# An antibody interface with UPF0213 protein HMPREF0201_04142

The starting design is an antibody Fv that sits across strands and neighbouring helices of its target, UPF0213 protein HMPREF0201_04142. Structures and outcomes are computed, not measured: every effect reflects how a structure prediction model scores the interface.

Target: MTSWYLYLIRCTDNRLYTGITTDVSRRFAEHQAGKGAKALRGKGELTLVFHQPIGDRSQALRAEYRIKQLSKTQKERLVDGKVTLEDMLASLQGKTD

Starting design: VH: QVQLQESGPGLVKPSETLSLTCTVSGFSVSSYRFHWVRQAPGKGLEWLGVILSEDRSNYNTPFTSRLTISVDTSKNQFSLKLSSVTAADTAVYYCARERYLALDHWGQGTLVTVSS VL: EIVLTQSPDFQSVTPKEKVTITCRASQSVYNVLHWYQQKPDQSPKLLIKHMKTLESGIPSRFSGSGSGTDFTLTINSLEAEDAATYYCQQSIQLPTTFGQGTKLEIK

Predicted complex (target, then binder):
């Protein structure tokens, strides 16, 4: 059973990119080398600012979808540590009305 | 500027359980990820584990069978229990706050001596 | 597990000199490497995060550089208060790990 991670990358233009992977080190290397997401290509030096194990692939996909819906300000709160990932996800679940 | 404070008994007998508490002030224990790190006298820093959520922790491999880290949100504290201790567990124990994957704030540390 | 090896273990230094400390990782940690200062009888203090970003309140005489597996902490005009042990840490993966430390003493 392979654990999936949610991670956030800071770009030089100050934006935050959300992703999931089973191997954060490998995926970060792919992004930095321009072999990963199109959105991260040509962005200069990337900075990994958050990663956390989530669980299985299904849990990771759901978490990724919800975190990608967040505003930059909300993602900044997560990265800054003002809210835990679990509390952020629970808050979003309560607001899916 | 109140921060992180470790507390617990300074002396523990071999084979018993070492129990420590980190009291968090100025922040919610629910807001950040918190770590335990120890340092044997004259030695380097050794990472023990991290609280990821109330239900999830991640432990350094040598400690997975002996270590429990837990949180008490009502007291704004988190705890460490290390079972079956030996003299090799004598160390200063630190709690620390994580931000941006670095440990940006540390408690003052508490020395625990394992001795008969 | 990613092993971090620091050099030197110990260095006796003179104020106002430039000092370099190295950290070598057993595999690439990219830029997810941090530096800590621990003065005698004190807790570690974060100096530099993500290889080269100075933590708030840290003097500009401290700087970091490196690439993937080889990292350097530089003190550009050492002050007497910089006598301490310095540790590198990787957090590209769990378990996060520390180097064995480098002790600087003032002559």
């Amino acid at each position: 059973m392979t654990s999936w991670y949610l991670y956030l990358i800071r770009c030089t233009d100050n934006r935050l990119y959300t992703g999931i992977t089973t191997d954060v080190s490998r995926r970060f290397a792919e992004h930095q080398a321009g072999k990963g997401a199109k959105a991260l290509r040509g962005k200069g030096e990337l900075t990994l600012v958050f990663h956390q194990p989530i669980g299985d692939r299904s849990q990771a996909l759901r978490a990724e979808y919800r975190i990608k819906q967040l505003s930059k300000t909300q993602k900044e709160r997560l990265v800054d540590g003002k809210v835990t990932l679990e509390d952020m996800l629970a808050s979003l679940q309560g607001k899916t009305d | 500027q109140v921060q992180l404070q470790e507390s617990g008994p300074g002396l523990v007998k071999p084979s018993e359980t070492l129990s420590l508490t980190c009291t968090v002030s100025g922040f919610s224990v629910s807001s950040y990820r918190f770590h335990w790190v120890r340092q044997a006298p004259g030695k380097g820093l050794e990472w023990l584990g991290v609280i990821l959520s109330e239900d999830r922790s991640n432990y350094n491999t040598p400690f997975t069978s002996r270590l429990t880290i837990s949180v008490d949100t009502s007291k704004n504290q988190f705890s460490l229990k290390l079972s079956s201790v030996t003299a090799a567990d004598t160390a200063v124990y630190y709690c620390a706050r994580e931000r941006y994957l670095a440990l940006d704030h540390w408690g003052q540390g508490t020395l625990v001596t394992v001795s008969s | 597990e990613i092993v971090l090896t620091q050099s030197p273990d110990f260095q006796s230094v003179t104020p106002k000199e430039k000092v370099t400390i190295t950290c070598r990782a057993s595999q690439s940690v990219y830029n997810v490497l941090h530096w800590y200062q621990q003065k005698p009888d004190q807790s570690p203090k974060l100096l530099i995060k993500h290889m080269k970003t100075l933590e708030s309140g840290i003097p500009s005489r401290f700087s970091g550089s490196g690439s993937g597996t080889d990292f350097t902490l530089t003190i550009n005009s050492l002050e007497a208060e910089d006598a301490a042990t310095y540790y590198c840490q990787q957090s590209i993966q769990l378990p996060t790990t520390f180097g064995q430390g480098t002790k600087l003493e003032i002559k």

Numbering runs sequentially along each chain. In the middle of the site, heavy L101 lies against target L48 through H51, with heavy R33, L52 and R56 continuing along the strand to target P53. On one side, heavy S31, Y32, R99 and Y100 meet target V79 through K82. On the other, the light chain covers the target's S25 helix and E45 through L48.

Each round alters the template, meaning the best design so far.

## The central strand and the D80 flank

Problem 1. Heavy R33 rests on target F50 and hydrogen-bonds to Q52 and the H51 backbone, while heavy R56 bonds to the target's P53 backbone. What do heavy R33→N and R56→Y do together?

Solution. They are predicted to weaken binding greatly, so the template stays. No reliable pose emerges. Losing two long hydrogen-bond donors is a plausible cause, though their effects cannot be separated.

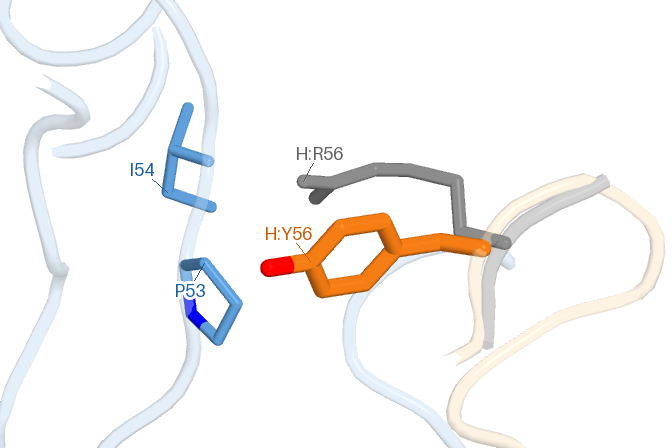
Heavy R56→Y is laid onto the template's pose, with the old side chain gray, the new one orange and target P53 and I54 blue. Dashes in these pictures mark polar contacts in a single prediction; the text follows the consensus of the predictions, so the two can differ.

Problem 2. Heavy S30 grazes target T84 and D87, and heavy R99 holds target D80 by a salt bridge and a backbone hydrogen bond. How do heavy S30→A and R99→G fare?

Solution. The score hardly moves, and neither is kept. Alanine sits much as serine does, while glycine forfeits both bonds. Other contacts rearrange, and gains such as a hydrogen bond from heavy S53 to target E86 may compensate.

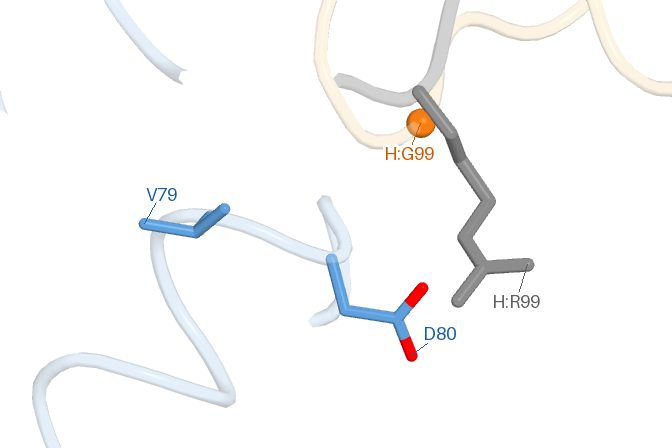
Heavy R99→G is shown with target V79 and D80.

Problem 3. Heavy S31 bonds to the target's K82 backbone. Heavy Y100 leans on target V79 and D80, hydrogen-bonding to the latter. What follows from heavy S31→D and Y100→E?

Solution. Predicted binding is about the same, and the template stands. Aspartate touches target K82 without the bond. Glutamate keeps contact with target V79 and forms a salt bridge with R10, perhaps offsetting repulsion from nearby D80.

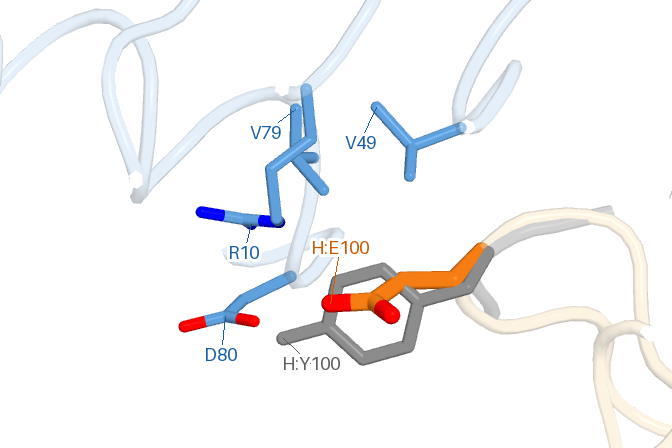
Heavy Y100→E appears among target R10, V49, V79 and D80.

Problem 4. Heavy S31 meets target K82, and heavy L52 lies over target Q52 and P53. What about heavy S31→G with L52→Y?

Solution. The pair is far superior by the score and enters the template. Glycine only skims target G81 through T84, tyrosine covers target Q52 and P53, and heavy R33 loses its bond to Q52. Aromatic rings often fit well against proline, which may explain the gain, but neither replacement is tested alone.

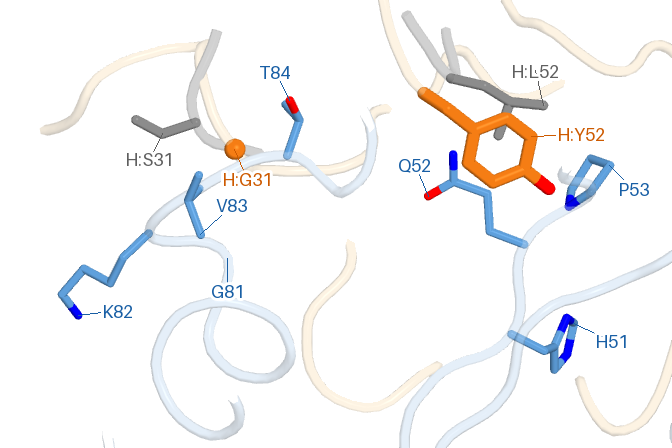
Heavy L52→Y and S31→G are shown with target H51 through P53 and G81 through T84.

## Around target H51 and the neighbouring helices

Problem 5. Heavy S57 has no lasting target contact, and light L94 just brushes target H51. How do heavy S57→T and light L94→M compare?

Solution. They are predicted to strengthen binding, and both carry forward. Threonine still makes no steady contact, whereas methionine settles against target H51. Its longer, flexible side chain may reach the ring more easily, although an indirect contribution from threonine remains possible.

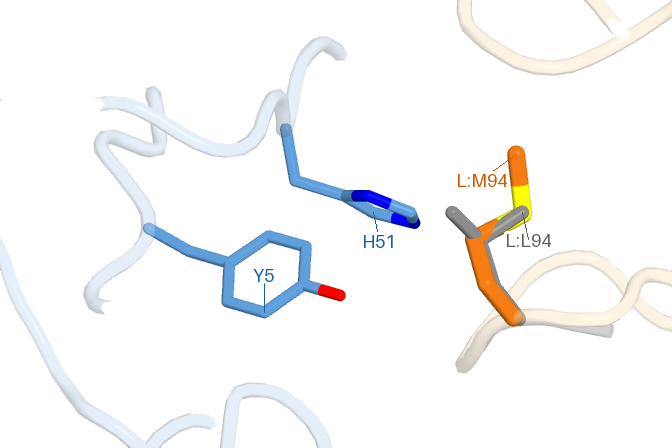
Light L94→M is drawn beside target Y5 and H51.

Problem 6. Heavy Y32 touches target D80 and G81 and bonds to their backbones, while heavy Y52 covers target Q52 and P53. What happens with heavy Y32→H and Y52→L?

Solution. The variant is far inferior by the score and is dropped. Histidine retains target G81 but loses D80, and leucine retains only Q52. Heavy R56 also stops packing against target P53 and I54. This fits a preference for tyrosine at heavy 52, as round 4 suggests, without isolating it.

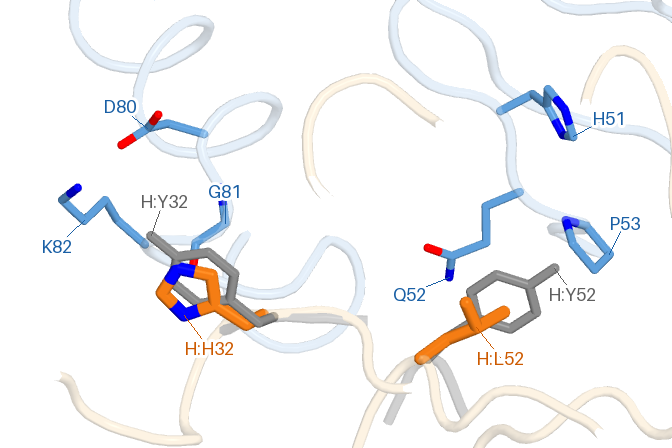
Heavy Y52→L and Y32→H appear with target H51 through P53 and D80 through K82.

Problem 7. Heavy E54 makes no steady contact. Heavy Y100 lies against target V49 and V79 and bonds to D80. What do heavy E54→G and Y100→N bring?

Solution. Predicted binding weakens, so neither stays. Glycine adds no contact, and asparagine scarcely reaches the tyrosine's partners. Unlike glutamate in round 3, it gives up the packing without gaining a salt bridge, which may account for the difference.

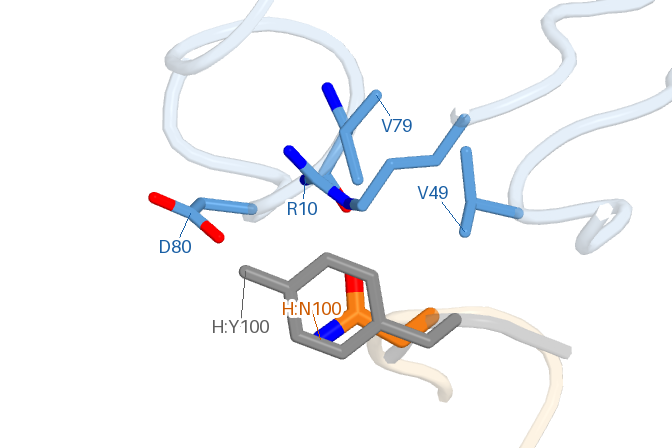
Heavy Y100→N is shown near target R10, V49, V79 and D80.

Problem 8. Heavy R99 pairs with target D80, and heavy L101 nestles against target L48 through H51. How do heavy R99→F and L101→R fare?

Solution. By the score they are far inferior, and the template holds. Without a dependable pose, contacts cannot explain the result. Since round 2 tolerates losing heavy R99, suspicion falls on placing a charge in leucine's largely nonpolar seat, though phenylalanine may contribute.

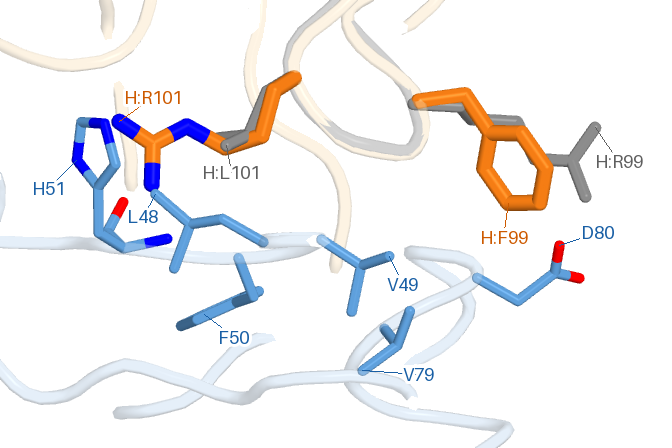
Heavy L101→R and R99→F are laid onto the template's pose beside target L48 through H51, V79 and D80.

Problem 9. Heavy S30 skims target T84 and D87, while light I92 presses against target S25 and F28. What is the effect of heavy S30→M and light I92→G?

Solution. Binding is predicted to weaken sharply, and both are discarded. Methionine remains marginal, and glycine makes only glancing contact with target V24, S25 and H51. The likely cost is the loss of isoleucine's branched hydrocarbon against the helix.

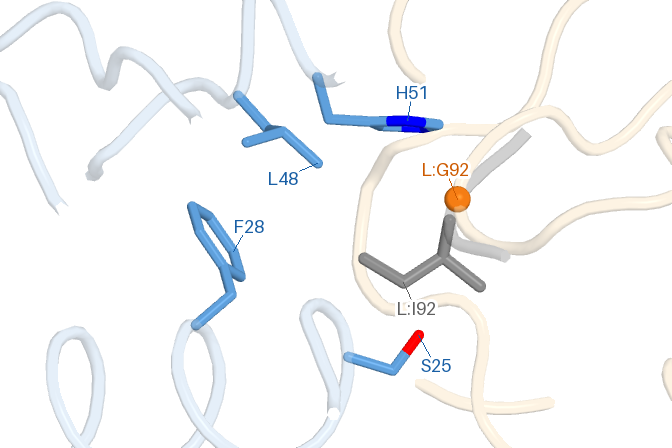
Light I92→G appears with target S25, F28, L48 and H51.

Problem 10. Heavy D55 has no stable target partner, whereas heavy L101 contacts target L48 through H51. What comes of heavy D55→Y and L101→Y?

Solution. This pair is far inferior by the score and is set aside. Its pose is uncertain. Together with round 8, it suggests that the site suits compact, nonpolar leucine over larger, more polar residues, although both rounds include a second replacement.

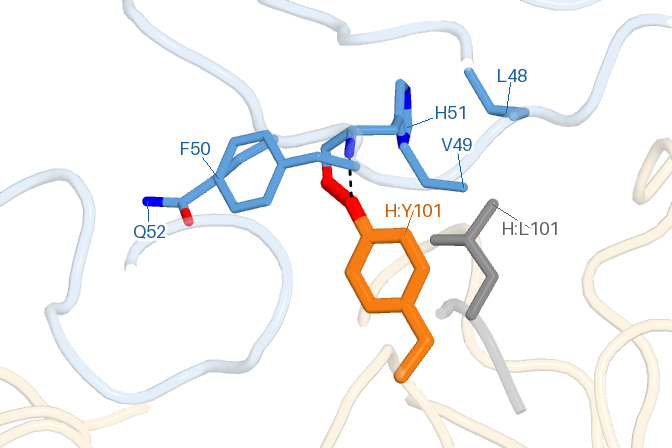
Heavy L101→Y is shown along target L48 through Q52.

## The G81 loop and the strand around F50

Problem 11. Heavy G31 lightly touches target G81 through T84. What does heavy G31→D do alone?

Solution. It is predicted to weaken binding, so glycine remains. Aspartate holds no steady contact. Glycine may permit a closer approach or a more suitable backbone shape, which would fit round 3, where exchanging serine for aspartate accompanies little change.

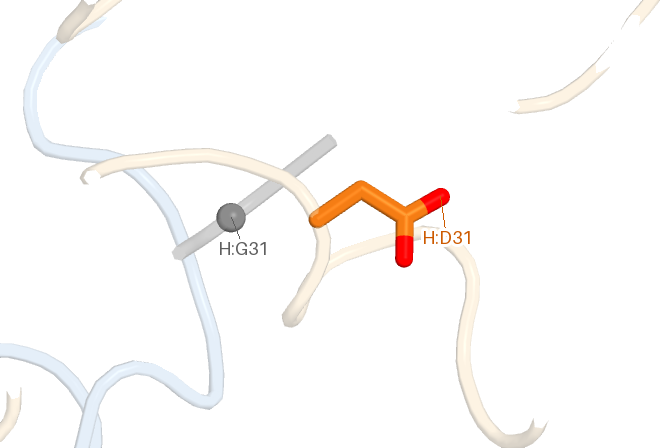
Heavy G31→D is shown with the template laid onto the new pose and no target residue near enough to draw.

Problem 12. Heavy R33 lies on target F50 and bonds to the H51 backbone. How does heavy R33→H compare?

Solution. Histidine is inferior by the score and is not adopted. It keeps target F50 and bonds to Q52, but lacks the H51 backbone bond, probably because it is shorter.

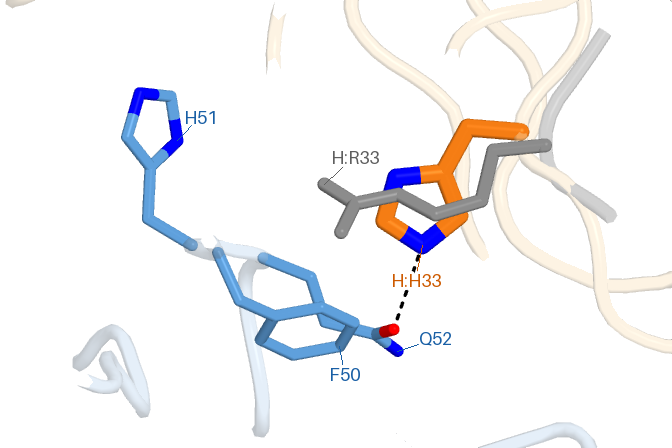
Heavy R33→H is drawn with target F50, H51 and Q52.

Problem 13. Heavy R33 engages target F50 and H51. Heavy R56 rests against target P53 and I54 and bonds to the P53 backbone. What about heavy R33→N with R56→L?

Solution. A large predicted weakening leaves the template in place. Asparagine only grazes target Q52, while leucine sits against Q52 and P53. Both bonds to the target backbone vanish, and leucine's packing apparently cannot compensate.

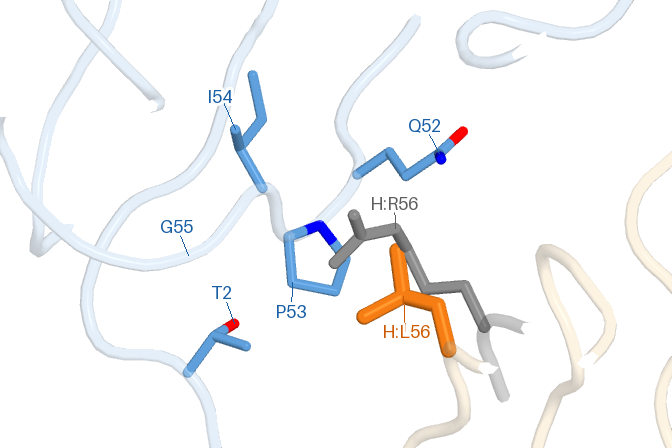
Heavy R56→L appears near target T2 and Q52 through G55.

Problem 14. Heavy R33 contacts target F50 and the H51 backbone, and heavy R99 forms its salt bridge with target D80. What follows from heavy R33→K and R99→Y?

Solution. The variant is far inferior by the score and is rejected. Lysine preserves both contacts. Tyrosine touches target D80 without a salt bridge, and heavy Y100 shifts its hydrogen bond from target D80 to R10. Given round 2, these changes do not fully explain so large a drop. Tyrosine's bulk or lysine's smaller charged tip may matter.

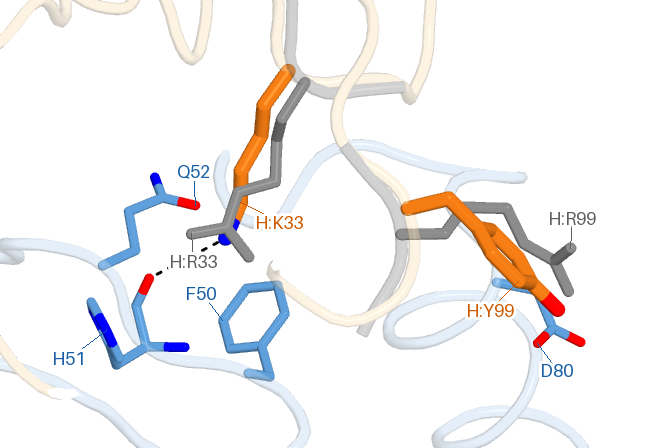
Heavy R33→K and R99→Y are shown with target F50 through Q52 and D80.

Problem 15. Light S91 hydrogen-bonds through its own backbone to target H51. What does light S91→H do?

Solution. It is predicted to strengthen binding and joins the template. The same backbone bond persists, so the contacts do not explain the gain. The larger side chain might support the loop from within the antibody.

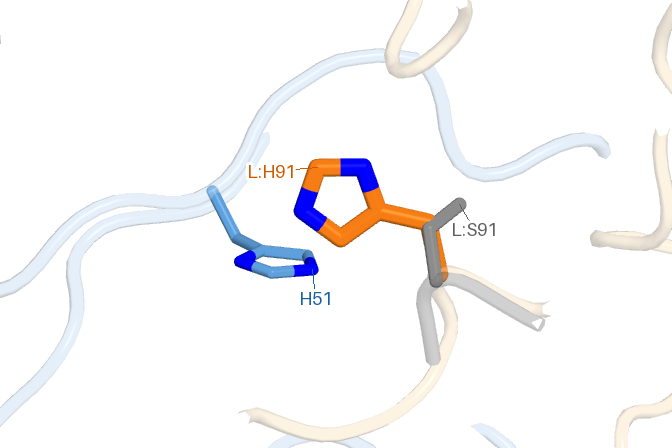
Light S91→H is drawn beside target H51.

Problem 16. Heavy R33 now rests on target F50 and bonds to both Q52 and the H51 backbone. How does heavy R33→S fare?

Solution. Predicted binding weakens, and arginine stays. Serine keeps only the bond to target Q52. Heavy R56 loses its packing against target P53, though heavy S53 gains a bond to target E86. Serine seems too short to span the strand as arginine does.

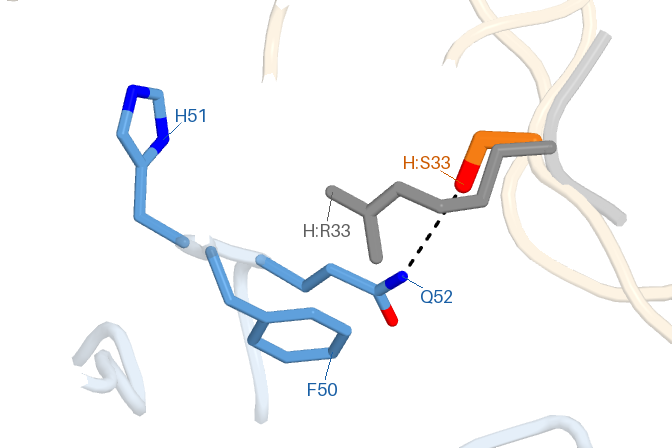
Heavy R33→S appears with target F50, H51 and Q52.

## The whole interface

The best design is the template from round 15, far superior to the start by the score and with a confidently predicted interface. It carries heavy S31→G, L52→Y and S57→T, plus light S91→H and L94→M.

Final design: VH: QVQLQESGPGLVKPSETLSLTCTVSGFSVSGYRFHWVRQAPGKGLEWLGVIYSEDRTNYNTPFTSRLTISVDTSKNQFSLKLSSVTAADTAVYYCARERYLALDHWGQGTLVTVSS VL: EIVLTQSPDFQSVTPKEKVTITCRASQSVYNVLHWYQQKPDQSPKLLIKHMKTLESGIPSRFSGSGSGTDFTLTINSLEAEDAATYYCQQHIQMPTTFGQGTKLEIK

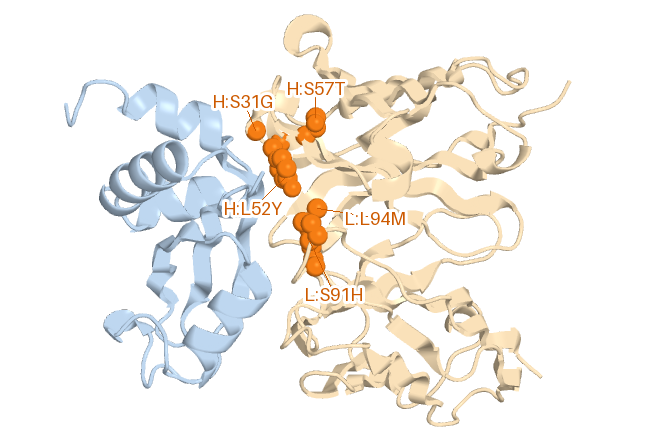
The final complex shows the target in pale blue and the binder in pale orange, with side chains that differ from the start as orange spheres.

Along the target's central strand, the predictions favor compact, nonpolar leucine at heavy 101 and arginine at heavy 33, which reaches both target F50 and the H51 backbone. They also favor tyrosine at heavy 52 and arginine at heavy 56 around target P53. On the flanks, they prefer glycine at heavy 31, histidine at light 91, isoleucine at light 92 against target F28, and methionine at light 94 against target H51. Only heavy 31, heavy 33 and light 91 are tested singly, so the other preferences are less certain.

Near target D80 there is some latitude: designs with glycine at heavy 99 or glutamate at heavy 100 hold level. The predictions argue against aromatic residues at heavy 99, asparagine at heavy 100, shorter side chains at heavy 33, charge or extra bulk at heavy 101, and removing the side chain at light 92.